# A nanobody against a phage tail fiber protein

The target is a tail fiber protein from unclassified Caudoviricetes.

Target sequence: MLYRIQSTALGQSGNTLLILPNATITVRDANGDLARLYADPDEITEIPNPTLSDAAGGYDFYVEYGDYYDITVALNGQSVDDRVYPIDMGLGARVDAAAATATEQAGIATTKAGESNASAVTSQAWAESDTAPGDPGTKSAKTWAGEAAGDATAAAGSAAKAELFDGPKFNTIALMALYEDAKAGDVATVLSAFNGGVEHFDWIEGVA

Starting nanobody, numbered sequentially along the chain: EVQLVESGGGLVQAGGSLRLSCVASGISISNDKLAWYRQPPGNERDWVATISDDGTNYADSVKGRFTVSRDNAKNTLYLQMNSLEPEDTATYYCWDFTNQIWGQGTLVTVSS

Modelled complex:
Amino acid sequence: MLYRIQSTALGQSGNTLLILPNATITVRDANGDLARLYADPDEITEIPNPTLSDAAGGYDFYVEYGDYYDITVALNGQSVDDRVYPIDMGLGARVDAAAATATEQAGIATTKAGESNASAVTSQAWAESDTAPGDPGTKSAKTWAGEAAGDATAAAGSAAKAELFDGPKFNTIALMALYEDAKAGDVATVLSAFNGGVEHFDWIEGVA
Amino acid sequence: EVQLVESGGGLVQAGGSLRLSCVASGISISNDKLAWYRQPPGNERDWVATISDDGTNYADSVKGRFTVSRDNAKNTLYLQMNSLEPEDTATYYCWDFTNQIWGQGTLVTVSS
Repeated sequence: MLYRIQSTALGQSGNTLLILPNATITVRDANGDLARLYADPDEITEIPNPTLSDAAGGYDFYVEYGDYYDITVALNGQSVDDRVYPIDMGLGARVDAAAATATEQAGIATTKAGESNASAVTSQAWAESDTAPGDPGTKSAKTWAGEAAGDATAAAGSAAKAELFDGPKFNTIALMALYEDAKAGDVATVLSAFNGGVEHFDWIEGVA
Repeated sequence: EVQLVESGGGLVQAGGSLRLSCVASGISISNDKLAWYRQPPGNERDWVATISDDGTNYADSVKGRFTVSRDNAKNTLYLQMNSLEPEDTATYYCWDFTNQIWGQGTLVTVSS
């Protein structure tokens, strides 16, 4: 795709602008070399450089995109110079749009990262907090595990006491059959002296 | 096939004359805007002369020495070059603005 240069050759006579038919139009690139000029945007037909303005003083041709071109309009031994910058203005707008999209996506990523961090903090509280990780009365997994360990210790202590009493007063028959030797950590105690009044002192059950 | 073919170039002494011809085939050049260009050895292409229905125009460097004309019956563009100078040494090309085609060129060498 080529850049279009379309203009009118003008001269000045006092305060009046004049159209310059058949003025010589010379186009040089940034290296000072004659530019290649085309009649069409597809590079099919190369036209002369220098070329001439038409009967209305117009000139209209295509050049490659590049740094800049110097245009000299000459007639009757006089000349005027101008410089054009064949920049694709549509590219600038597309770059700006892409930059805006990238900025929006970075903002979304930052928000998502913040949400992920908040979730991680919440998850850690439910795992490890010494205080209620949610509503009042809730307990972390660490707190539950600590309470279960304490209950197991208490049950072992109760079993040790039961061994120190002077002989078991069970009522006593069925529970003597259930009571094997207390082992470290495994203790069963029957504390009910009455068939109808069974109390559930389940120190073994103190495992959560 | 559409083409322009230049002829009439050659070696000539300074102060001499040559007439170049540009013969069109496959198209008519009657009433076309036509031009002569030249490219000196190792130098950039220069405009020389133009002929159209509105008349003729010449570069300052050749004005008064060169005359552009055409013969519609022969479908031919001419360049009469008089009072030739060594600086006129170049390959001469014809160009048709209407059909946008170049000729192949003819070499003119002017010796001192």

Every structure and every effect on binding described here is a computational prediction, not a measurement.

## The CDRs around target N22 and L52

The first variant combines N31D, K33Q, G55N and F97R, and the modelled interface improves. In CDR1, Q33 keeps the lysine's hydrogen bond to target N22 and trades packing against target L52 for a bond to the backbone of target S53. In CDR3, F97 simply rested on target L52, whereas R97 also bonds to that residue's backbone and reaches target D54. Binder N55 only grazes the target, and D31 makes no lasting contact.

Elsewhere, framework E44 loses both a salt bridge to target R28 and a close approach to the like-charged target D33. The new backbone bonds plausibly drive the gain, although the four changes cannot be separated. All four pass into the parent, the best design so far.

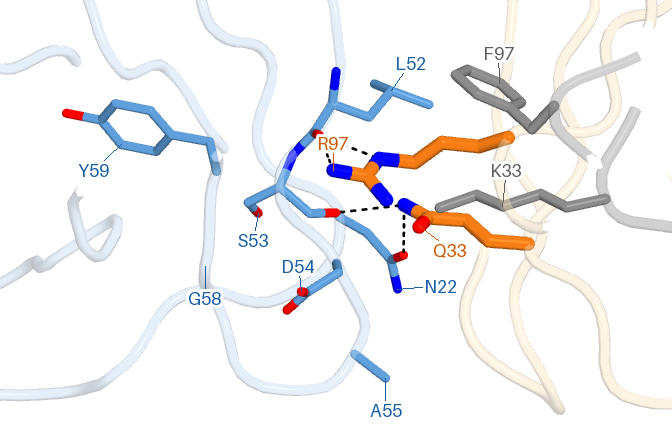
K33Q and F97R beside target N22, L52, S53 and D54, with old side chains gray, new ones orange and target residues blue. The close-ups each come from a single predicted structure, whose polar contacts are dashed; only those that persist from model to model count as bonds in the text.

With T50S in CDR2, the modelled interface improves again. Threonine lay against target N22 and L52; serine keeps the leucine contact and hydrogen-bonds to the asparagine. Removing a methyl group may let the loop settle closer, since binder S52 and N55 now engage target N22 and binder N57 meets target L75. S50 is carried forward.

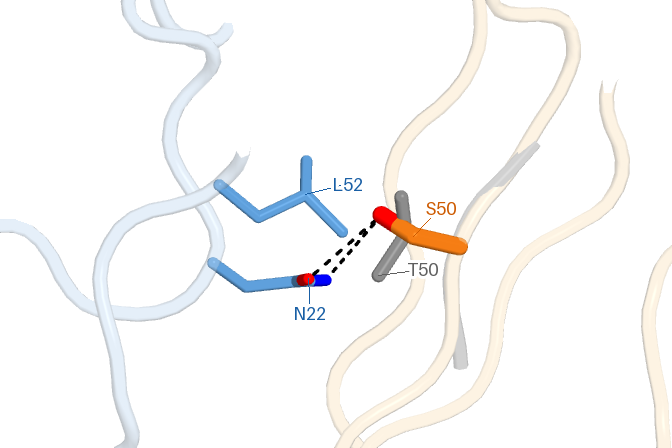
T50S with target N22 and L52.

Pairing S52T with N55K makes the modelled interface deteriorate. T52 gains a hydrogen bond to target N22, where serine only packed, but K55 loses the bond that the N55 backbone made to the same residue. Binder Q33 also slips off target L52. The loss at position 55 may outweigh the new bond, and the parent stays.

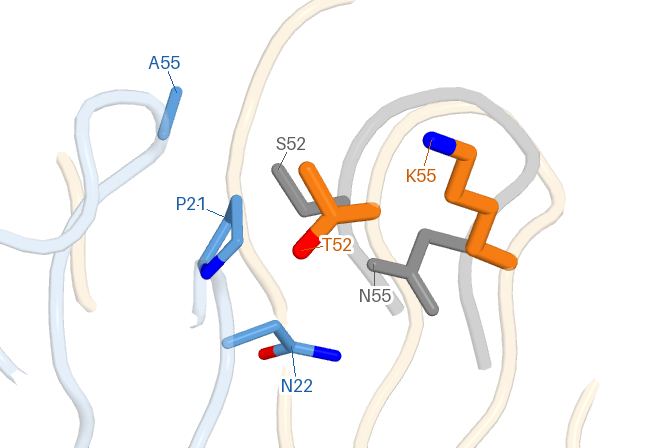
S52T and N55K near target P21, N22 and A55.

Next come S50R and I51L, and the modelled interface deteriorates sharply. The prediction no longer places the nanobody reliably, so there are no new contacts to read. In the parent, S50 is tucked against target N22 and L52 while I51 hardly reaches the target, which makes crowding by arginine the likelier cause.

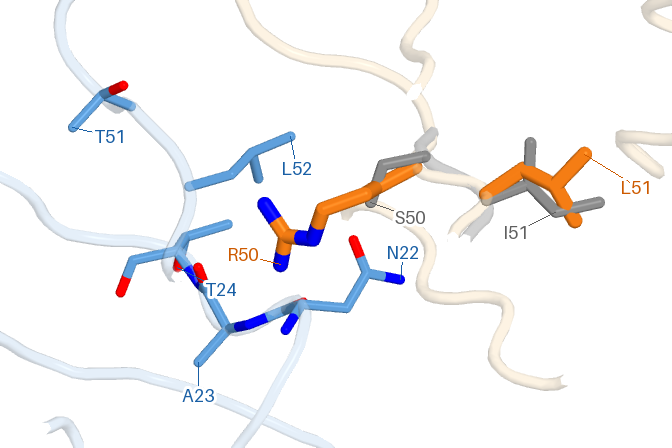
S50R and I51L overlaid on the parent's pose, with target N22, T24 and L52.

The modelled interface also deteriorates with N55G and N57Q. G55 loses the main-chain hydrogen bond to target N22. Q57, one methylene longer than asparagine, still leans on target L75 but no longer bonds to the target N22 backbone. New contacts from binder Q33 to target D54 and A55 apparently do not compensate.

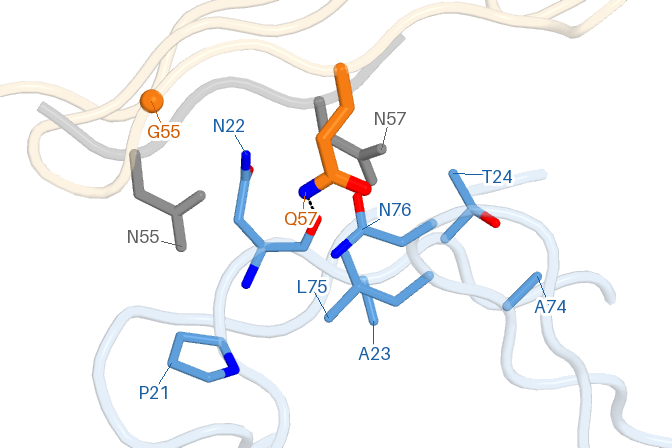
N55G and N57Q around target P21, N22 and L75.

## CDR3 and CDR1 along the target's L52 strand

R97G is tried alone, and the modelled interface deteriorates. Glycine replaces neither the arginine's bond to the target L52 backbone nor its packing against target L52 and D54. Binder Q33 also loses its bond to target N22, which suggests that the arginine helps hold the neighbouring contacts in register.

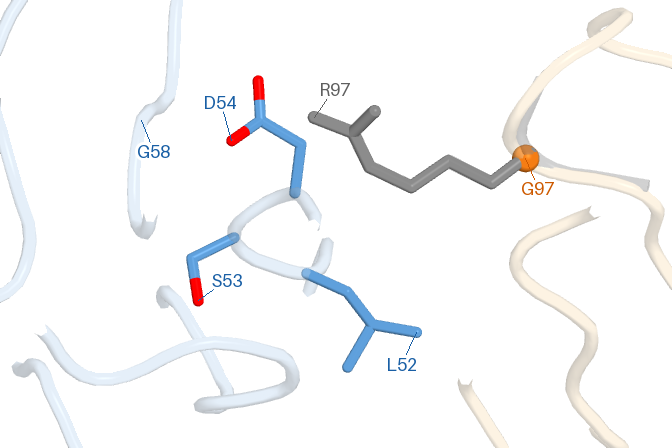
R97G opposite target L52, S53 and D54.

Combining Q33Y with the reversion S50T brings a large deterioration, leaving no dependable model of the complex. Both parent residues hydrogen-bond to target N22 and touch target L52. T50 was compatible with a defined pose earlier, so suspicion falls mainly on the tyrosine, whose rigid ring may not fit where glutamine does.

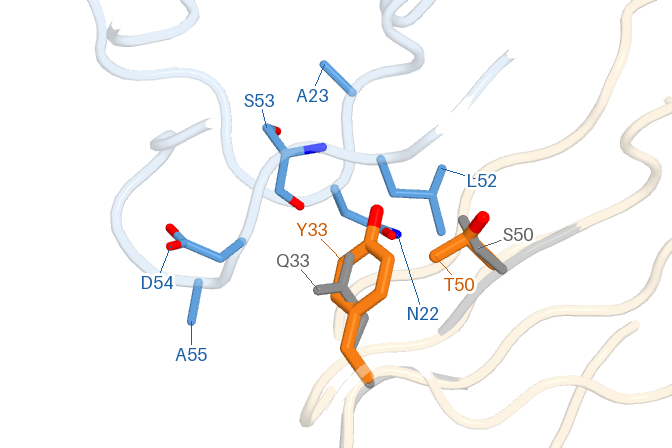
Q33Y and S50T superposed on the parent's pose, beside target N22, L52 and S53.

## CDR2 and the CDR3 edge of the site

When I51W and Q100N are made together, the modelled interface improves. In CDR3, Q100 only skimmed target A39, T45 and I47, whereas the shorter N100 hydrogen-bonds to the backbone of target E46. W51 has as little contact as the isoleucine had, yet nearby binder N55 gains a further bond and packing with target N22. The tryptophan may act by adjusting CDR2, but neither change is tested alone. Both join the parent.

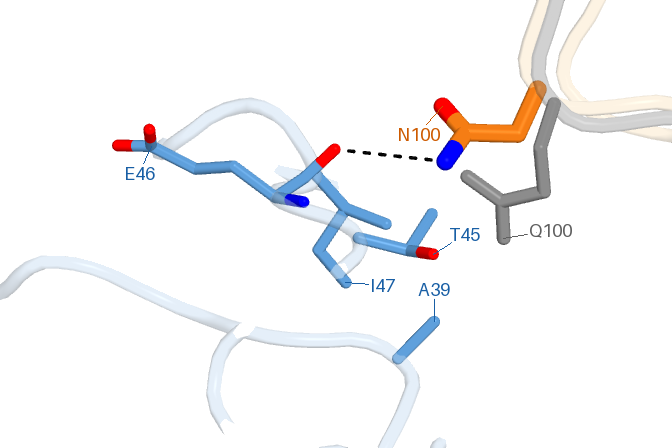
Q100N with target A39, T45, E46 and I47.

On this new parent, S52K causes the modelled interface to deteriorate. Serine sat against target N22, but the long lysine lies against target A55 instead. Binder N55 loses a bond to target N22, and framework W47 leaves target P50. A small residue here seems to keep the loop seated.

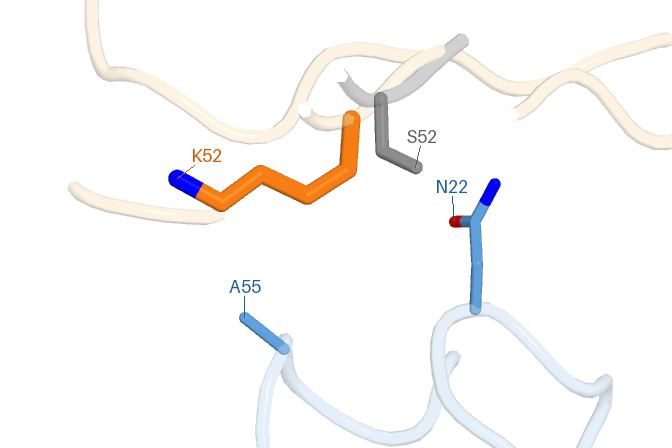
S52K near target N22 and A55.

The variant carrying N55G and R97M shows a steep deterioration, and its docking becomes uncertain. Glycine removes an amide that engages target P21 and N22, while methionine cannot donate arginine's hydrogen bond to the target L52 backbone. Earlier variants kept a pose without N55 or without R97, so weakening both sites at once may be the trouble.

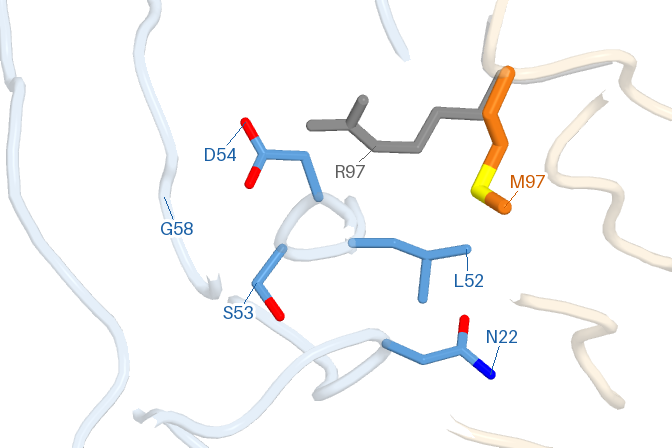
R97M placed on the parent's pose, facing target L52, S53 and D54.

With Q33W and N57L, the modelled interface deteriorates severely and no convincing pose emerges. The parent's two amides bond to target N22 and the backbone of target S53. Leucine might still suit target L75, but its side chain cannot hydrogen-bond, and tryptophan is probably too bulky to stand in for glutamine.

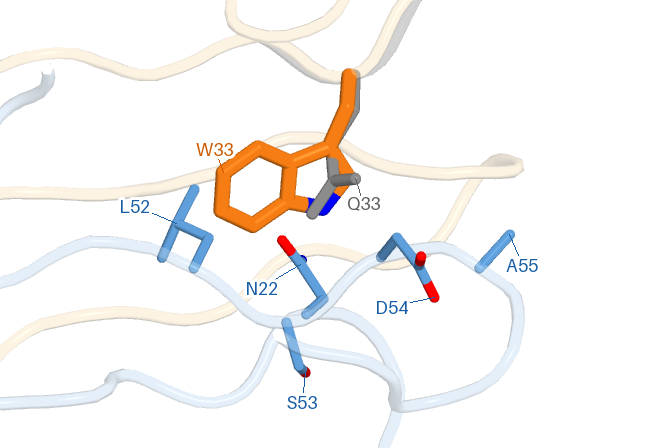
Q33W overlaid on the parent's pose, among target N22, L52, S53 and A55.

T56V and N57Q follow, and the modelled interface deteriorates. This time Q57 preserves both the bond to the target N22 backbone and the contact with target L75. V56 gives up only a marginal touch on target N22, but the backbone of binder N55 loses its bond to that residue. A small shift in the loop could explain the result.

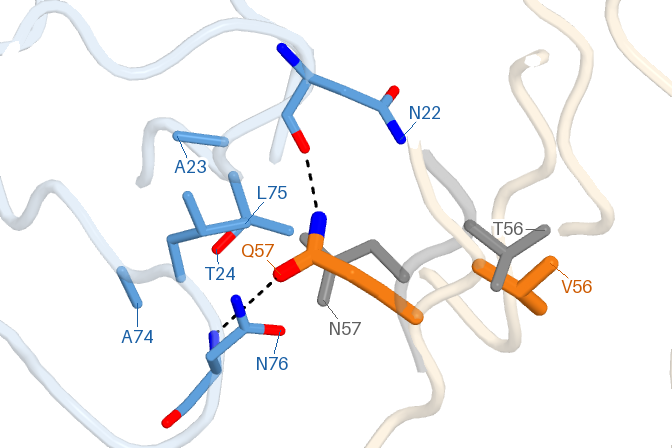
T56V and N57Q beside target N22, T24 and L75.

## CDR1 and its neighbouring loops

Under Q33Y and R97F, the modelled interface deteriorates greatly, with no trustworthy placement of the nanobody. These changes remove the side chains that bond to the backbone of target S53 and L52. F97 was accommodated in the starting design, so the ring at position 33, or the combined loss of polar contacts, is the more probable explanation.

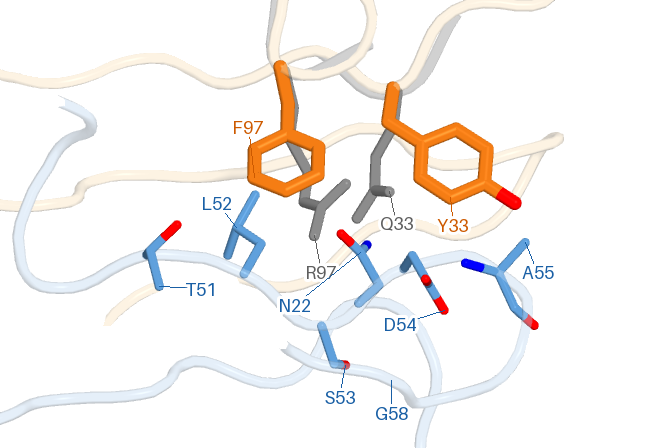
Q33Y and R97F set on the parent's pose, with target N22, L52, S53 and D54.

The next variant makes S28T and D54S, and the modelled interface improves. Binder position 28 has no stable contact before or after. In CDR2, the aspartate brushed target P21 and A55, and the serine brushes only P21. The backbone of binder S50 gains a hydrogen bond to target N22, perhaps through a subtle loop adjustment, but the changed residues' own contacts do not explain the gain. Both changes are kept.

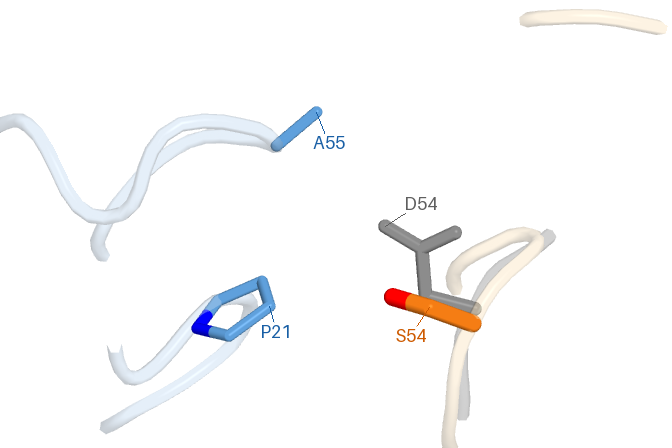
D54S near target P21 and A55.

A35Y alone is enough to make the modelled interface deteriorate drastically, leaving the pose unresolved. The alanine, at the end of CDR1, only just reaches target L52. That light contact need not mean spare room, and a tyrosine probably collides with the target or with surrounding binder side chains.

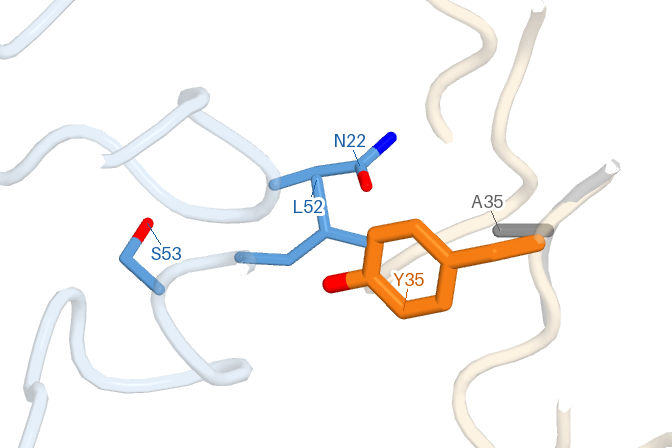
A35Y superposed on the parent's pose, with target N22, L52 and S53.

## CDR2 and the surface from target P21 to A55

Introducing S52Y and S54Y produces a large deterioration in the modelled interface. Y52 retains contact with target N22 and adds target A55, while Y54 finds no consistent partner. Meanwhile the binder's S50 backbone and N55 each lose a hydrogen bond to target N22. The added bulk appears to buy packing at the expense of polar fit.

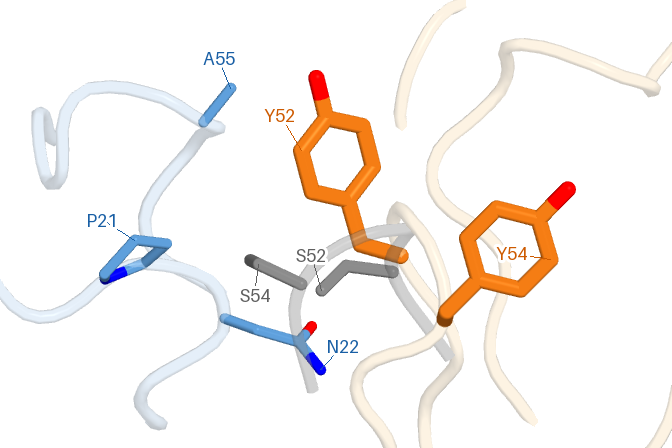
S52Y and S54Y beside target P21, N22 and A55.

Q33F, S54D, N55G and R97Y arrive together, and the modelled interface deteriorates so far that no reliable complex is predicted. The parent's Q33, N55 and R97 supply hydrogen bonds to target P21, N22, L52 and S53. Replacing all three probably dismantles that network, though no single change can be blamed.

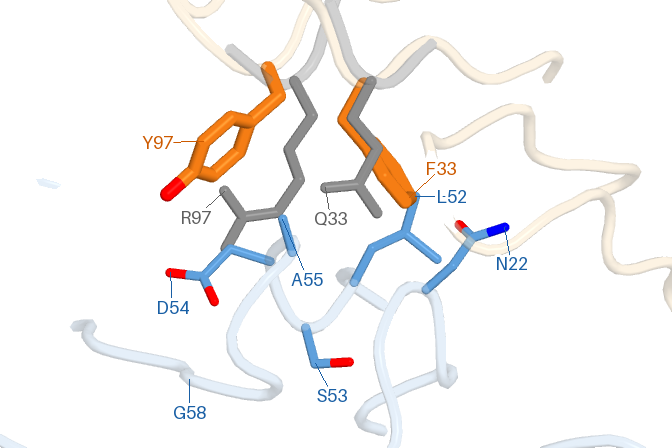
Q33F and R97Y laid over the parent's pose, near target N22, L52, S53 and D54.

With S50D and S52Y, the modelled interface deteriorates markedly. D50 still touches target L52 but loses the serine's bonds to target N22, and Y52 lies against target A55 instead of N22. Binder N55 loses its bonds to target P21 and N22, while binder Q33 picks up target D54 and A55. A partly buried charge and a large ring may together prise CDR2 away.

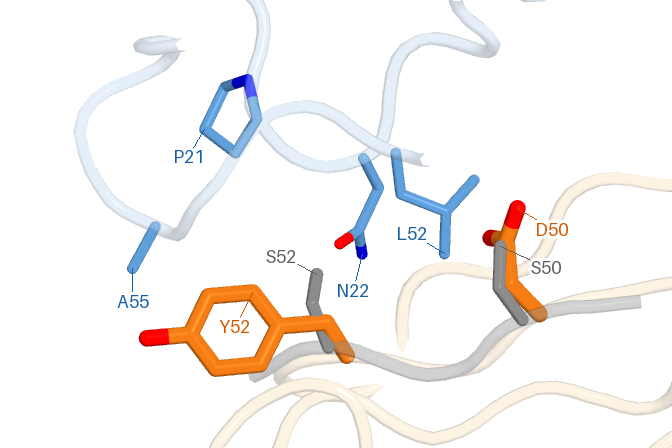
S50D and S52Y with target P21, N22, L52 and A55.

## The whole interface

The best design is the parent formed by adding S28T and D54S, which also carries N31D, K33Q, T50S, I51W, G55N, F97R and Q100N. Its modelled interface is greatly improved over the start and is predicted with confidence.

Final sequence: EVQLVESGGGLVQAGGSLRLSCVASGITISDDQLAWYRQPPGNERDWVASWSDSNTNYADSVKGRFTVSRDNAKNTLYLQMNSLEPEDTATYYCWDRTNNIWGQGTLVTVSS

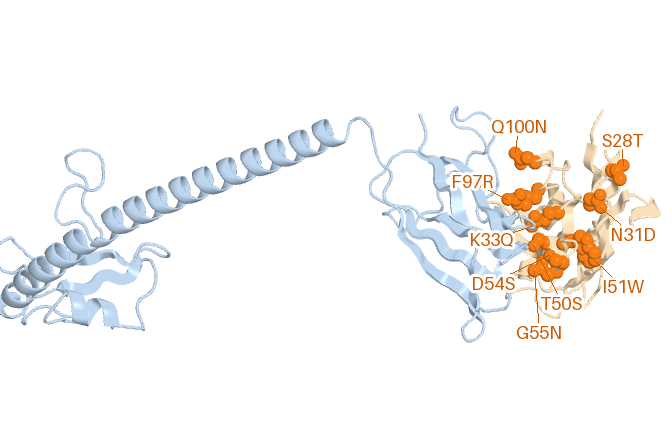
The final complex, with the target pale blue, the binder pale orange and side chains that differ from the start as orange spheres.

The predictions favor a binder that surrounds target N22 with compact polar groups: serines at binder positions 50 and 52, asparagines at 55 and 57, and glutamine at 33. They also favor hydrogen bonds to exposed target backbone, from binder Q33 to S53, from binder R97 to L52 and, less certainly, from binder N100 to E46. Single changes support S50, S52 and R97 directly, whereas the other preferences rest on combined changes.

Beside this polar network, the binder's aromatic Y37, W47, W95 and W102 cover target P48, P50 and L52. They suit that nonpolar patch, although they are never varied.

The predictions disfavor adding bulk at binder positions 35, 50 and 52, an aromatic ring at 33, or a charge at 50 or 52. Variants that replace N55 or N57 also consistently fare worse. On this surface, extra packing is not expected to repay the loss of hydrogen bonds around target N22.